Mutating an antibody Fv against a phage terminase small subunit

The target was a P27 family phage terminase small subunit from a Pirellulaceae bacterium.

Target sequence: MKHPPPQHLDEQSRAKWSELLPILERRGDVDGGTMDALSCYCSAWSRWTAAEAKVSELGTVVKSPAGFPVANPYVSIAAAAQRQMRQWALELRLTPKSRGRKAESGEESAVSRILRVMDQQEATA

Starting Fv, numbered sequentially along each chain: VH: QVQLVQSGAEVKKPGASVKVSCKASGYTFSGSNINWVRQAPGQGLEWMGWILIRLRATNYAQKVQGRVTMTADTSTSTAYMDLRSLRSDDTAVYYCARLQPKREDGTPYVSAVWGQGTTVTVSS VL: DIVMTQTPLSLSVTPGQPASISCKSSQSVQFTEYMNLLYWYLQKPGQPPQLLIYEAYNRASGVPDRFSGSGSGTDFTLKISRVEAEDVGIYYCMQSLHYPKTFGQGTKVEIK

Predicted complex (target, then binder):
Amino acid sequence: MKHPPPQHLDEQSRAKWSELLPILERRGDVDGGTMDALSCYCSAWSRWTAAEAKVSELGTVVKSPAGFPVANPYVSIAAAAQRQMRQWALELRLTPKSRGRKAESGEESAVSRILRVMDQQEATA
Amino acid sequence: QVQLVQSGAEVKKPGASVKVSCKASGYTFSGSNINWVRQAPGQGLEWMGWILIRLRATNYAQKVQGRVTMTADTSTSTAYMDLRSLRSDDTAVYYCARLQPKREDGTPYVSAVWGQGTTVTVSS
Amino acid sequence: DIVMTQTPLSLSVTPGQPASISCKSSQSVQFTEYMNLLYWYLQKPGQPPQLLIYEAYNRASGVPDRFSGSGSGTDFTLKISRVEAEDVGIYYCMQSLHYPKTFGQGTKVEIK
């Protein structure tokens, strides 16, 4: 690979890097700034998915020893990671809106699918 | 009630691949994650990873990173674990599982459940 | 990786007597002030594991009240107040706070 993922990325982040890098390469958008932005996106994605797993496993509200409901702290962690992913996705022009055009037909990108799932999840919470 | 039913035993040679299926039945599959856990003969349990089915996101244990792919088909309620470049030390029983109950306010809504296990034997 | 250390590794118990299994983690598995992501499973001979205790203290559905969990942070205990023949098998603790999720080595419980 001409542009391997930075060594500080965990394996989940590296997998996302390998998925998204070809998109940037096809656009000619590969330089040091876009590679740093991709690294940040992939790190945020890894944090987001780990936090979402905790929310999925435990729920949005967890039980104190006295039986009172308290917020699952990973809800906030997931929301923060989601915001970072959205910001970096826009900087990398990974969505139709950020590219300045409306997709009329065609396959939904992996990033757009993830963002749509996140919006649905927030609407039901 | 959710049930996890796995594909049958496999015998493979070193260097081959194996794909184990895990079919959920019952009406509560969506929104859960599926963990994969293996147990070598006479050994303890080793977590391999999970798939968060709704998001199609995965997390793999370092020991199998690069050799494993976990997927799910929501139309058939089936999860898959594909392990490549098999070695003799991959000989084990492979389980799919929901390891933890899911709950709000301390009351579980969905119980933990394990599949019956799939024996994979890797030998020359 | 978080190491989960169980003691003893083997336990032979007269029916009706209590049993106690220790599980120590190399790092805290405390999720909140009141909640520890520590789980106990029983693997009976020839069967997949089954959940006994979730989040350190809570019995899973259908688990008899002779099973109880205690502890916090790094030190946890599973107690069986009166061991029965059906309790034979290998007991595992598991932590679910840190990735990778890790299991203890197992404690084999048998009837003498």

All structures and effects on binding described here were predicted by computer, and none was measured in a laboratory.

Trial 1 combined H:S32R, H:D105N and L:L97T (H: and L: mark the binder's heavy and light chains, and target residues have no prefix). This sequence was predicted to bind about as tightly as the starting design, which remained the template, the best design so far. In CDR-H1, the arginine turned a marginal contact with S56 into a hydrogen bond to its backbone, while the CDR-H3 asparagine lost a faint contact with V61. In CDR-L3, threonine kept the hydrogen bond to K54, understandably, since it came from the binder's backbone. Nearby, L:Y99 lost its own bond to K54, so gains and losses may have cancelled.

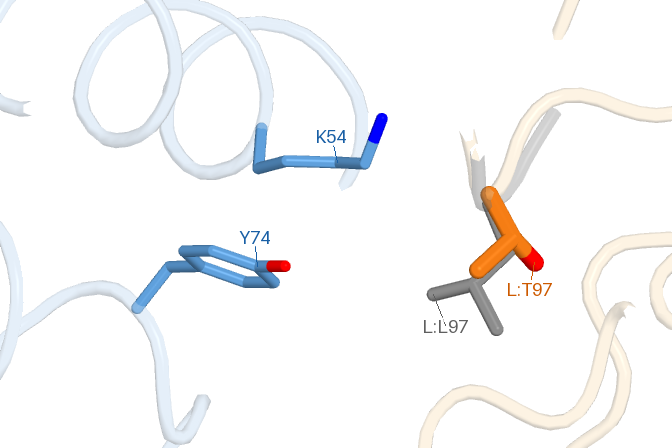
L:L97T beside target K54 and Y74, with the old side chain in gray, the new one in orange and target residues in blue. In every panel, a dashed line is a polar contact in that particular model; only those that persist from model to model count as bonds in the text.

Trial 2 was H:G31K, and according to the prediction it bound much like the template. The CDR-H1 glycine had used its backbone to hydrogen bond with S56, whereas lysine only grazed that residue. That bond apparently mattered little.

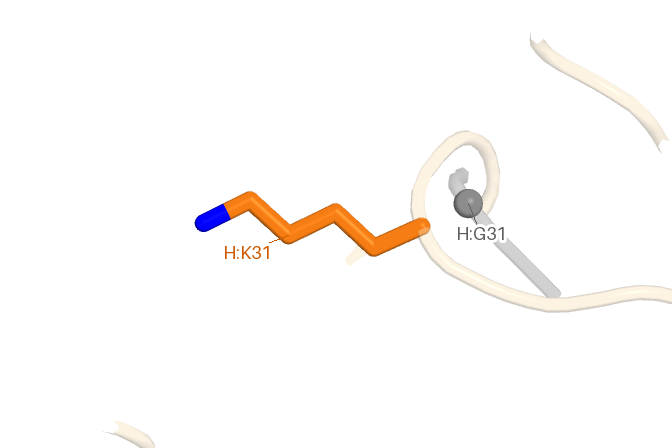
Close-up of H:G31K, with no target residue near enough to be drawn.

After L:Y34K in trial 3, the computed affinity was about the same. The CDR-L1 tyrosine had rested against S64 and P65, and lysine retained only P65. Its long hydrocarbon stem may have been an adequate substitute for the ring.

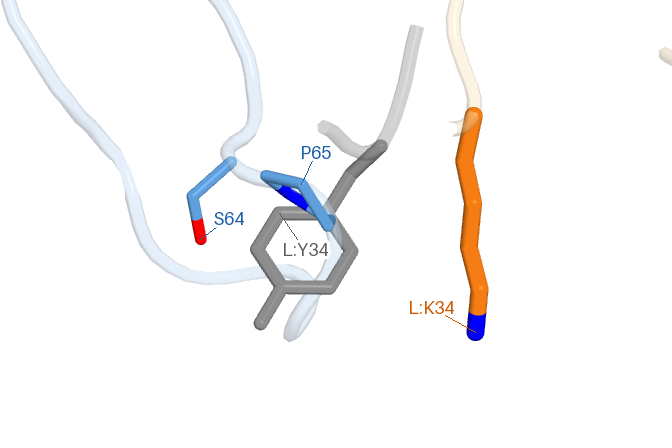
L:Y34K with target S64 and P65.

In trial 4, the modelled grip of the H:E104R variant neither tightened nor loosened. The CDR-H3 glutamate had merely skimmed G59, T60 and V61. Arginine found no lasting partner, and H:K102 stopped leaning on S56. Tolerance of a charge reversal suggested that this side chain was peripheral.

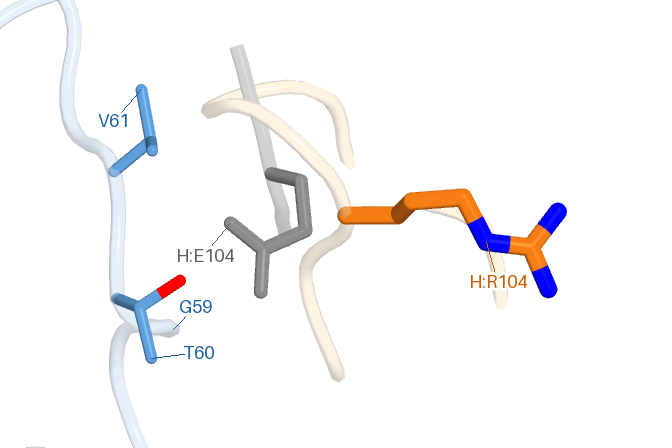
H:E104R with target G59, T60 and V61.

Trial 5 introduced H:D105W, which appeared inconsequential for predicted binding. Where the CDR-H3 aspartate had hardly reached V61, tryptophan lay against V61, K63 and P69 and formed a backbone-to-backbone hydrogen bond with V61. H:E104 also picked up T60. The contacts did not explain why this broader coverage brought no benefit.

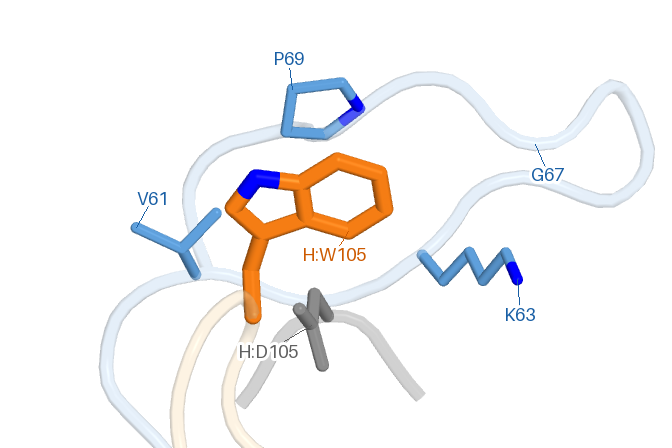
H:D105W with target V61, K63, G67 and P69.

When H:G31M was made in trial 6, the expected affinity was preserved. Like lysine before it, methionine gave up the backbone bond to S56 for a glancing contact, and the bond from L:Y99 to K54 also disappeared. Neither a charged nor a greasy side chain seemed to find anything useful at this CDR-H1 position.

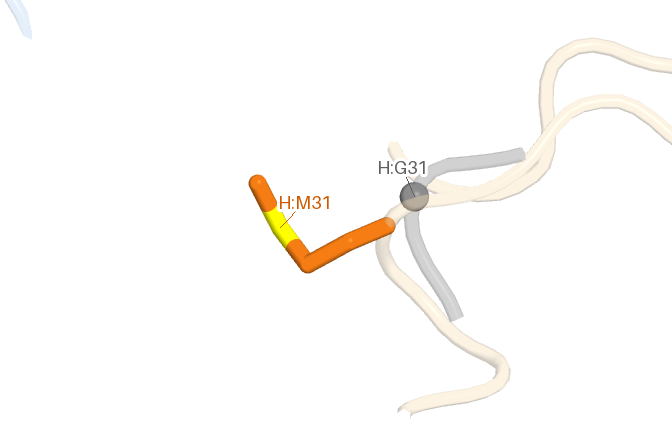
Close-up of H:G31M, with no target residue within drawing distance.

The sequence containing L:M35I, in trial 7, was modelled as binding with essentially unchanged tightness. Both hydrophobic side chains sat against V62 from CDR-L1, so branched isoleucine probably did the same job as flexible methionine. New contacts from H:Q62 to E11 and from H:D105 to V61 made no evident difference, and the starting design was still the template.

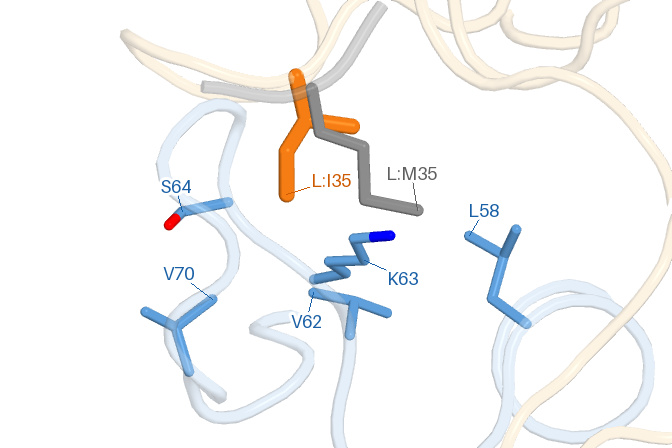
L:M35I with target L58, V62, K63, S64 and V70.

Trial 8 was L:L37H, which according to the prediction bound better than the template. The CDR-L1 leucine had touched target L58, while histidine settled against Y74 and hydrogen bonded to it. A polar ring suits tyrosine because it can offer both a flat surface and a partner for the hydroxyl, and this plausibly drove the gain. Elsewhere, H:K102 gained a bond to the S56 backbone and H:Q62 met E11, although L:Y99 lost its K54 bond and H:R103 approached the similarly charged K63. This variant became the template.

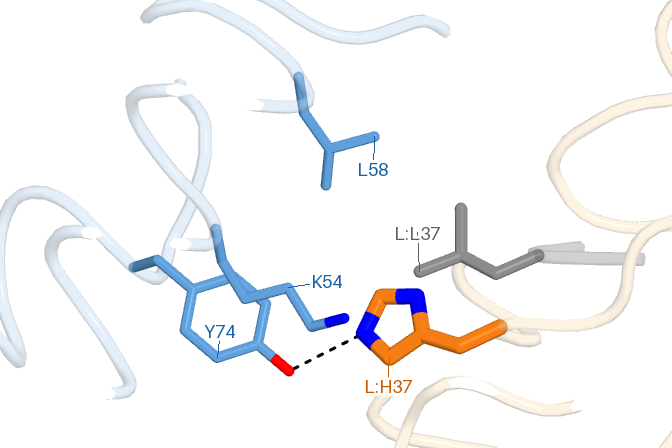
L:L37H with target K54, L58 and Y74.

After H:R103K, H:D105G and L:F31L in trial 9, the predicted affinity was lower, and the set was dropped. The CDR-L1 phenylalanine had spanned P73, Y74 and I77, but the smaller leucine reached only Y74. In CDR-H3, glycine lost the packing that aspartate had on V61 in this template, and lysine avoided the arginine's proximity to K63 but only brushed L58 and V61. H:R54 also parted from Q121. Reduced hydrophobic coverage was a likely cause, though no single mutation could be blamed.

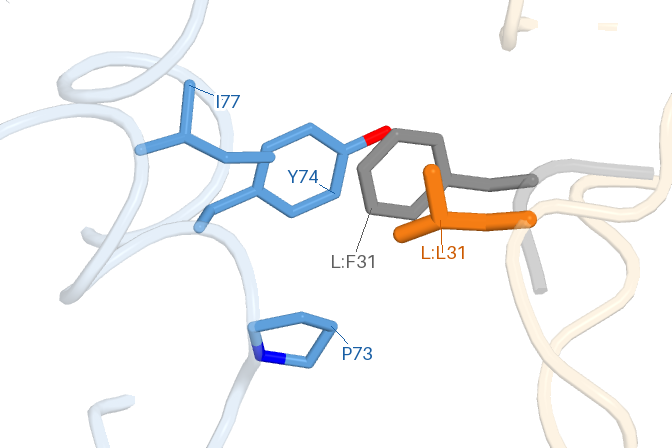
L:F31L with target P73, Y74 and I77.

Trial 10 made H:P108V, and the computed grip was neither firmer nor weaker. Neither proline nor valine consistently reached the target from this CDR-H3 position, which fitted the result. The contacts of H:R54 with Q121 and H:N59 with Q12 vanished at no apparent cost.

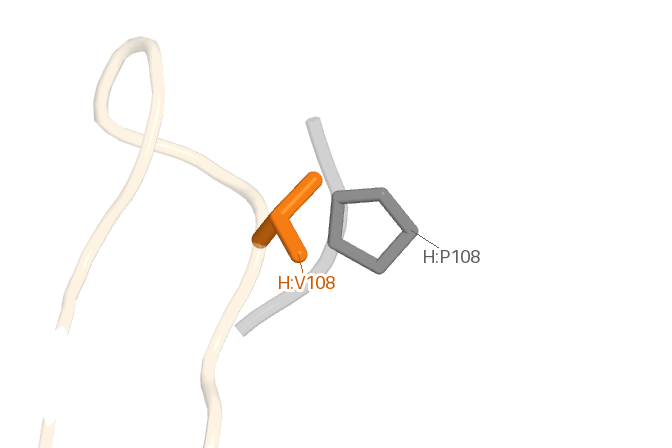
Close-up of H:P108V, with no target residue close enough to show.

In trial 11, the combination of H:T58S, L:F31W and L:Y34W appeared detrimental to predicted binding. L:W31 covered the same P73, Y74 and I77 patch as phenylalanine. L:W34 kept S64 and P65 and added V62, K63, V70 and P73, while the CDR-H2 serine gained a bond from its backbone to Q12. Elsewhere, H:Q62 left E11 and H:R103 moved clear of K63. These contacts gave no clear reason for the decline. Two bulky tryptophans might have strained CDR-L1, but neither was tested alone.

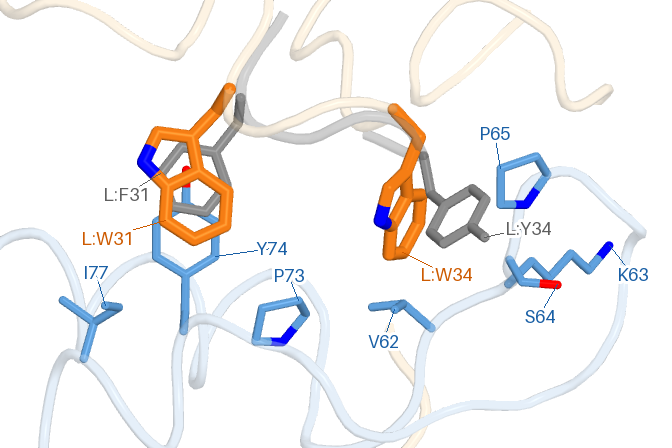
L:Y34W and L:F31W with target V62, K63, S64, P65, P73, Y74 and I77.

When H:S32R, H:N33S and H:L55A were made in trial 12, the modelled affinity slipped. In CDR-H1, the arginine only skirted S56, as serine had. H:S33 kept the backbone bond to S56 but lost the asparagine's hydrogen bond and packing with E57. In CDR-H2, leucine had covered W48, E52 and V117, whereas alanine reached only W48. H:L52 gained T49, but the salt bridge from H:R54 to E52 broke, and H:K102 lost its S56 bond and E57 contact. Shortening two side chains may have left this target helix poorly covered, though their effects could not be separated.

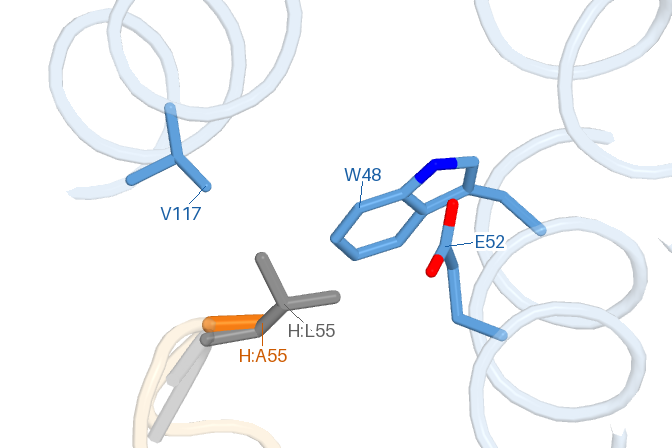
H:L55A with target W48, E52 and V117.

The sequence containing H:K102V, in trial 13, was expected to bind about as tightly as the template, which still carried only L:L37H. The CDR-H3 lysine had bonded to the S56 backbone and lain along S56, E57 and G59. Valine kept just E57, and H:N33 lost its S56 bond as well. H:L55 left V117, and H:R56 moved away from the like charge of R113. Once more, hydrogen bonds to S56 looked dispensable.

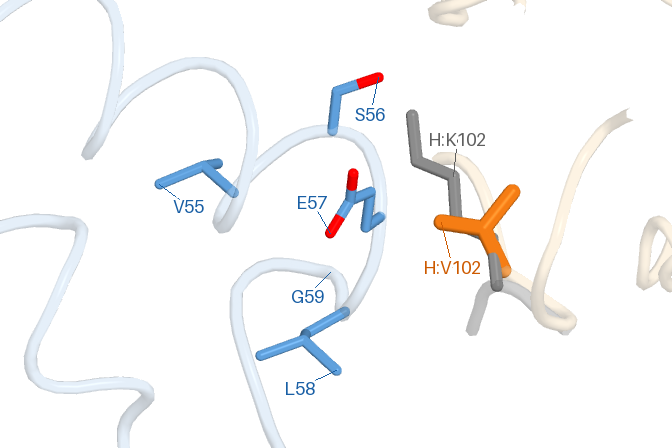
H:K102V with target V55, S56, E57, L58 and G59.

Trial 14 was H:N33L, and the prediction had it binding better than the template. Leucine gave up the asparagine's hydrogen bonds to S56 and E57, stayed against E57 and added A53. The small nonpolar face of A53 probably suited a hydrophobic partner from CDR-H1, with a reach that the serine of trial 12 had lacked. CDR-H3 may have contributed too, since H:Q100 bonded to the E57 backbone, H:K102 met target L58, and H:R103 formed a backbone-to-backbone bond with L58. The contacts of H:L52 with A53, H:A57 with T49 and H:Q62 with E11 were lost. H:N33L joined L:L37H in the template.

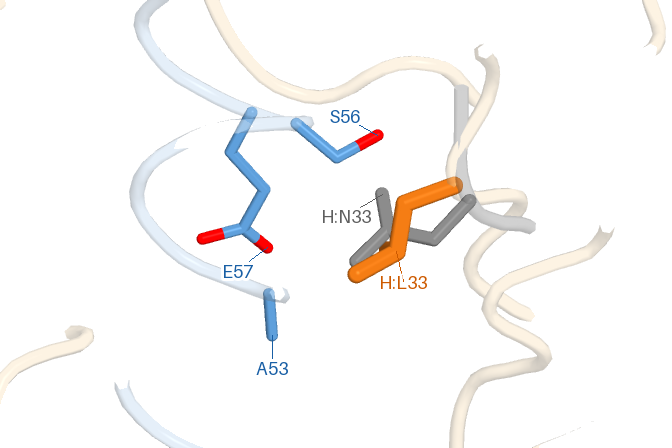
H:N33L with target A53, S56 and E57.

After H:L99P, L:Q30L and L:K101Y in trial 15, the predicted affinity was higher, and all three were kept. In CDR-H3, proline pressed against E57 where leucine had made no stable contact. Position L:30 in CDR-L1 had no persistent partner before or after. The CDR-L3 lysine had formed a salt bridge with E57 but also sat near the positive K54, and tyrosine only grazed both. H:P101 gained E57, and H:W50 and H:A57 gained T49, while H:L33 lost its E57 packing and H:G31 and H:Q100 lost their bonds to S56 and E57. Proline packing and relief of repulsion may have outweighed the lost salt bridge, but the credit belonged to the set.

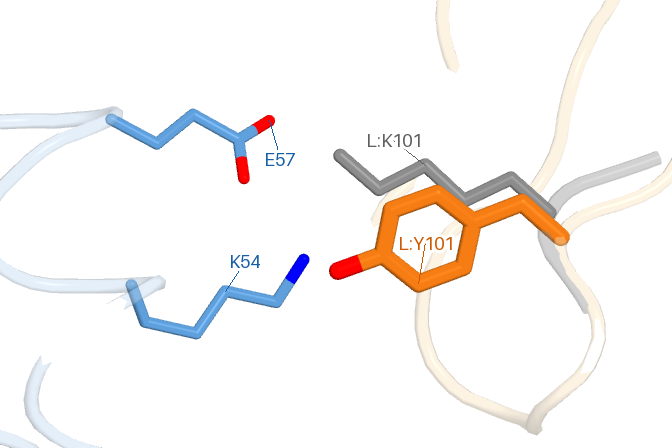
L:K101Y with target K54 and E57.

The best design overall carried H:N33L, H:L99P, L:Q30L, L:L37H and L:K101Y. It was predicted to bind far better than the start, and its interface was modelled with confidence.

Final sequence: VH: QVQLVQSGAEVKKPGASVKVSCKASGYTFSGSLINWVRQAPGQGLEWMGWILIRLRATNYAQKVQGRVTMTADTSTSTAYMDLRSLRSDDTAVYYCARPQPKREDGTPYVSAVWGQGTTVTVSS VL: DIVMTQTPLSLSVTPGQPASISCKSSQSVLFTEYMNHLYWYLQKPGQPPQLLIYEAYNRASGVPDRFSGSGSGTDFTLKISRVEAEDVGIYYCMQSLHYPYTFGQGTKVEIK

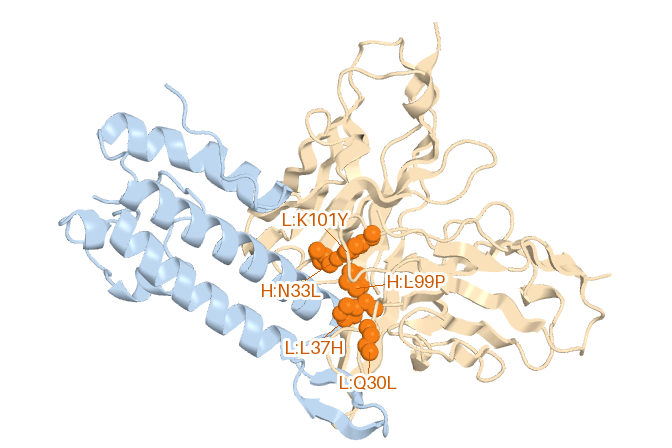
The whole final complex, with the target in pale blue, the binder in pale orange and the mutated side chains as orange spheres.

Taken together, the predictions favored hydrophobic coverage of the target helix from W45 to L58. H:L33 and H:W50 covered A53, H:L52 and H:L55 met E52, H:L55 also reached W48, and the small H:A57 fitted against W45 and T49. Compact CDR-H3 residues continued that surface, with H:P99 and H:P101 on E57 and H:V110 on L58. H:P108, disengaged in trial 10, ended up against V61 to K63 and P69, so its earlier tolerance might no longer hold.

On the light chain, the predictions favored a polar ring at L:37 for Y74, phenylalanine at L:31 across P73, Y74 and I77, and a hydrophobic residue at L:35 for V62. The target's charged residues retained polar partners, with H:R54 at E52, L:Y39 at E57 and L:S96 at K54.

The combinations to avoid, by these predictions, were those that trimmed packing side chains such as L:F31 or H:L55, or put tryptophan at both L:31 and L:34, although each came with other mutations. Extra bulk or charge at H:31, H:104 and H:105 bought nothing. The single mutations that raised predicted affinity changed size very little and instead matched the chemistry of the neighboring target residue.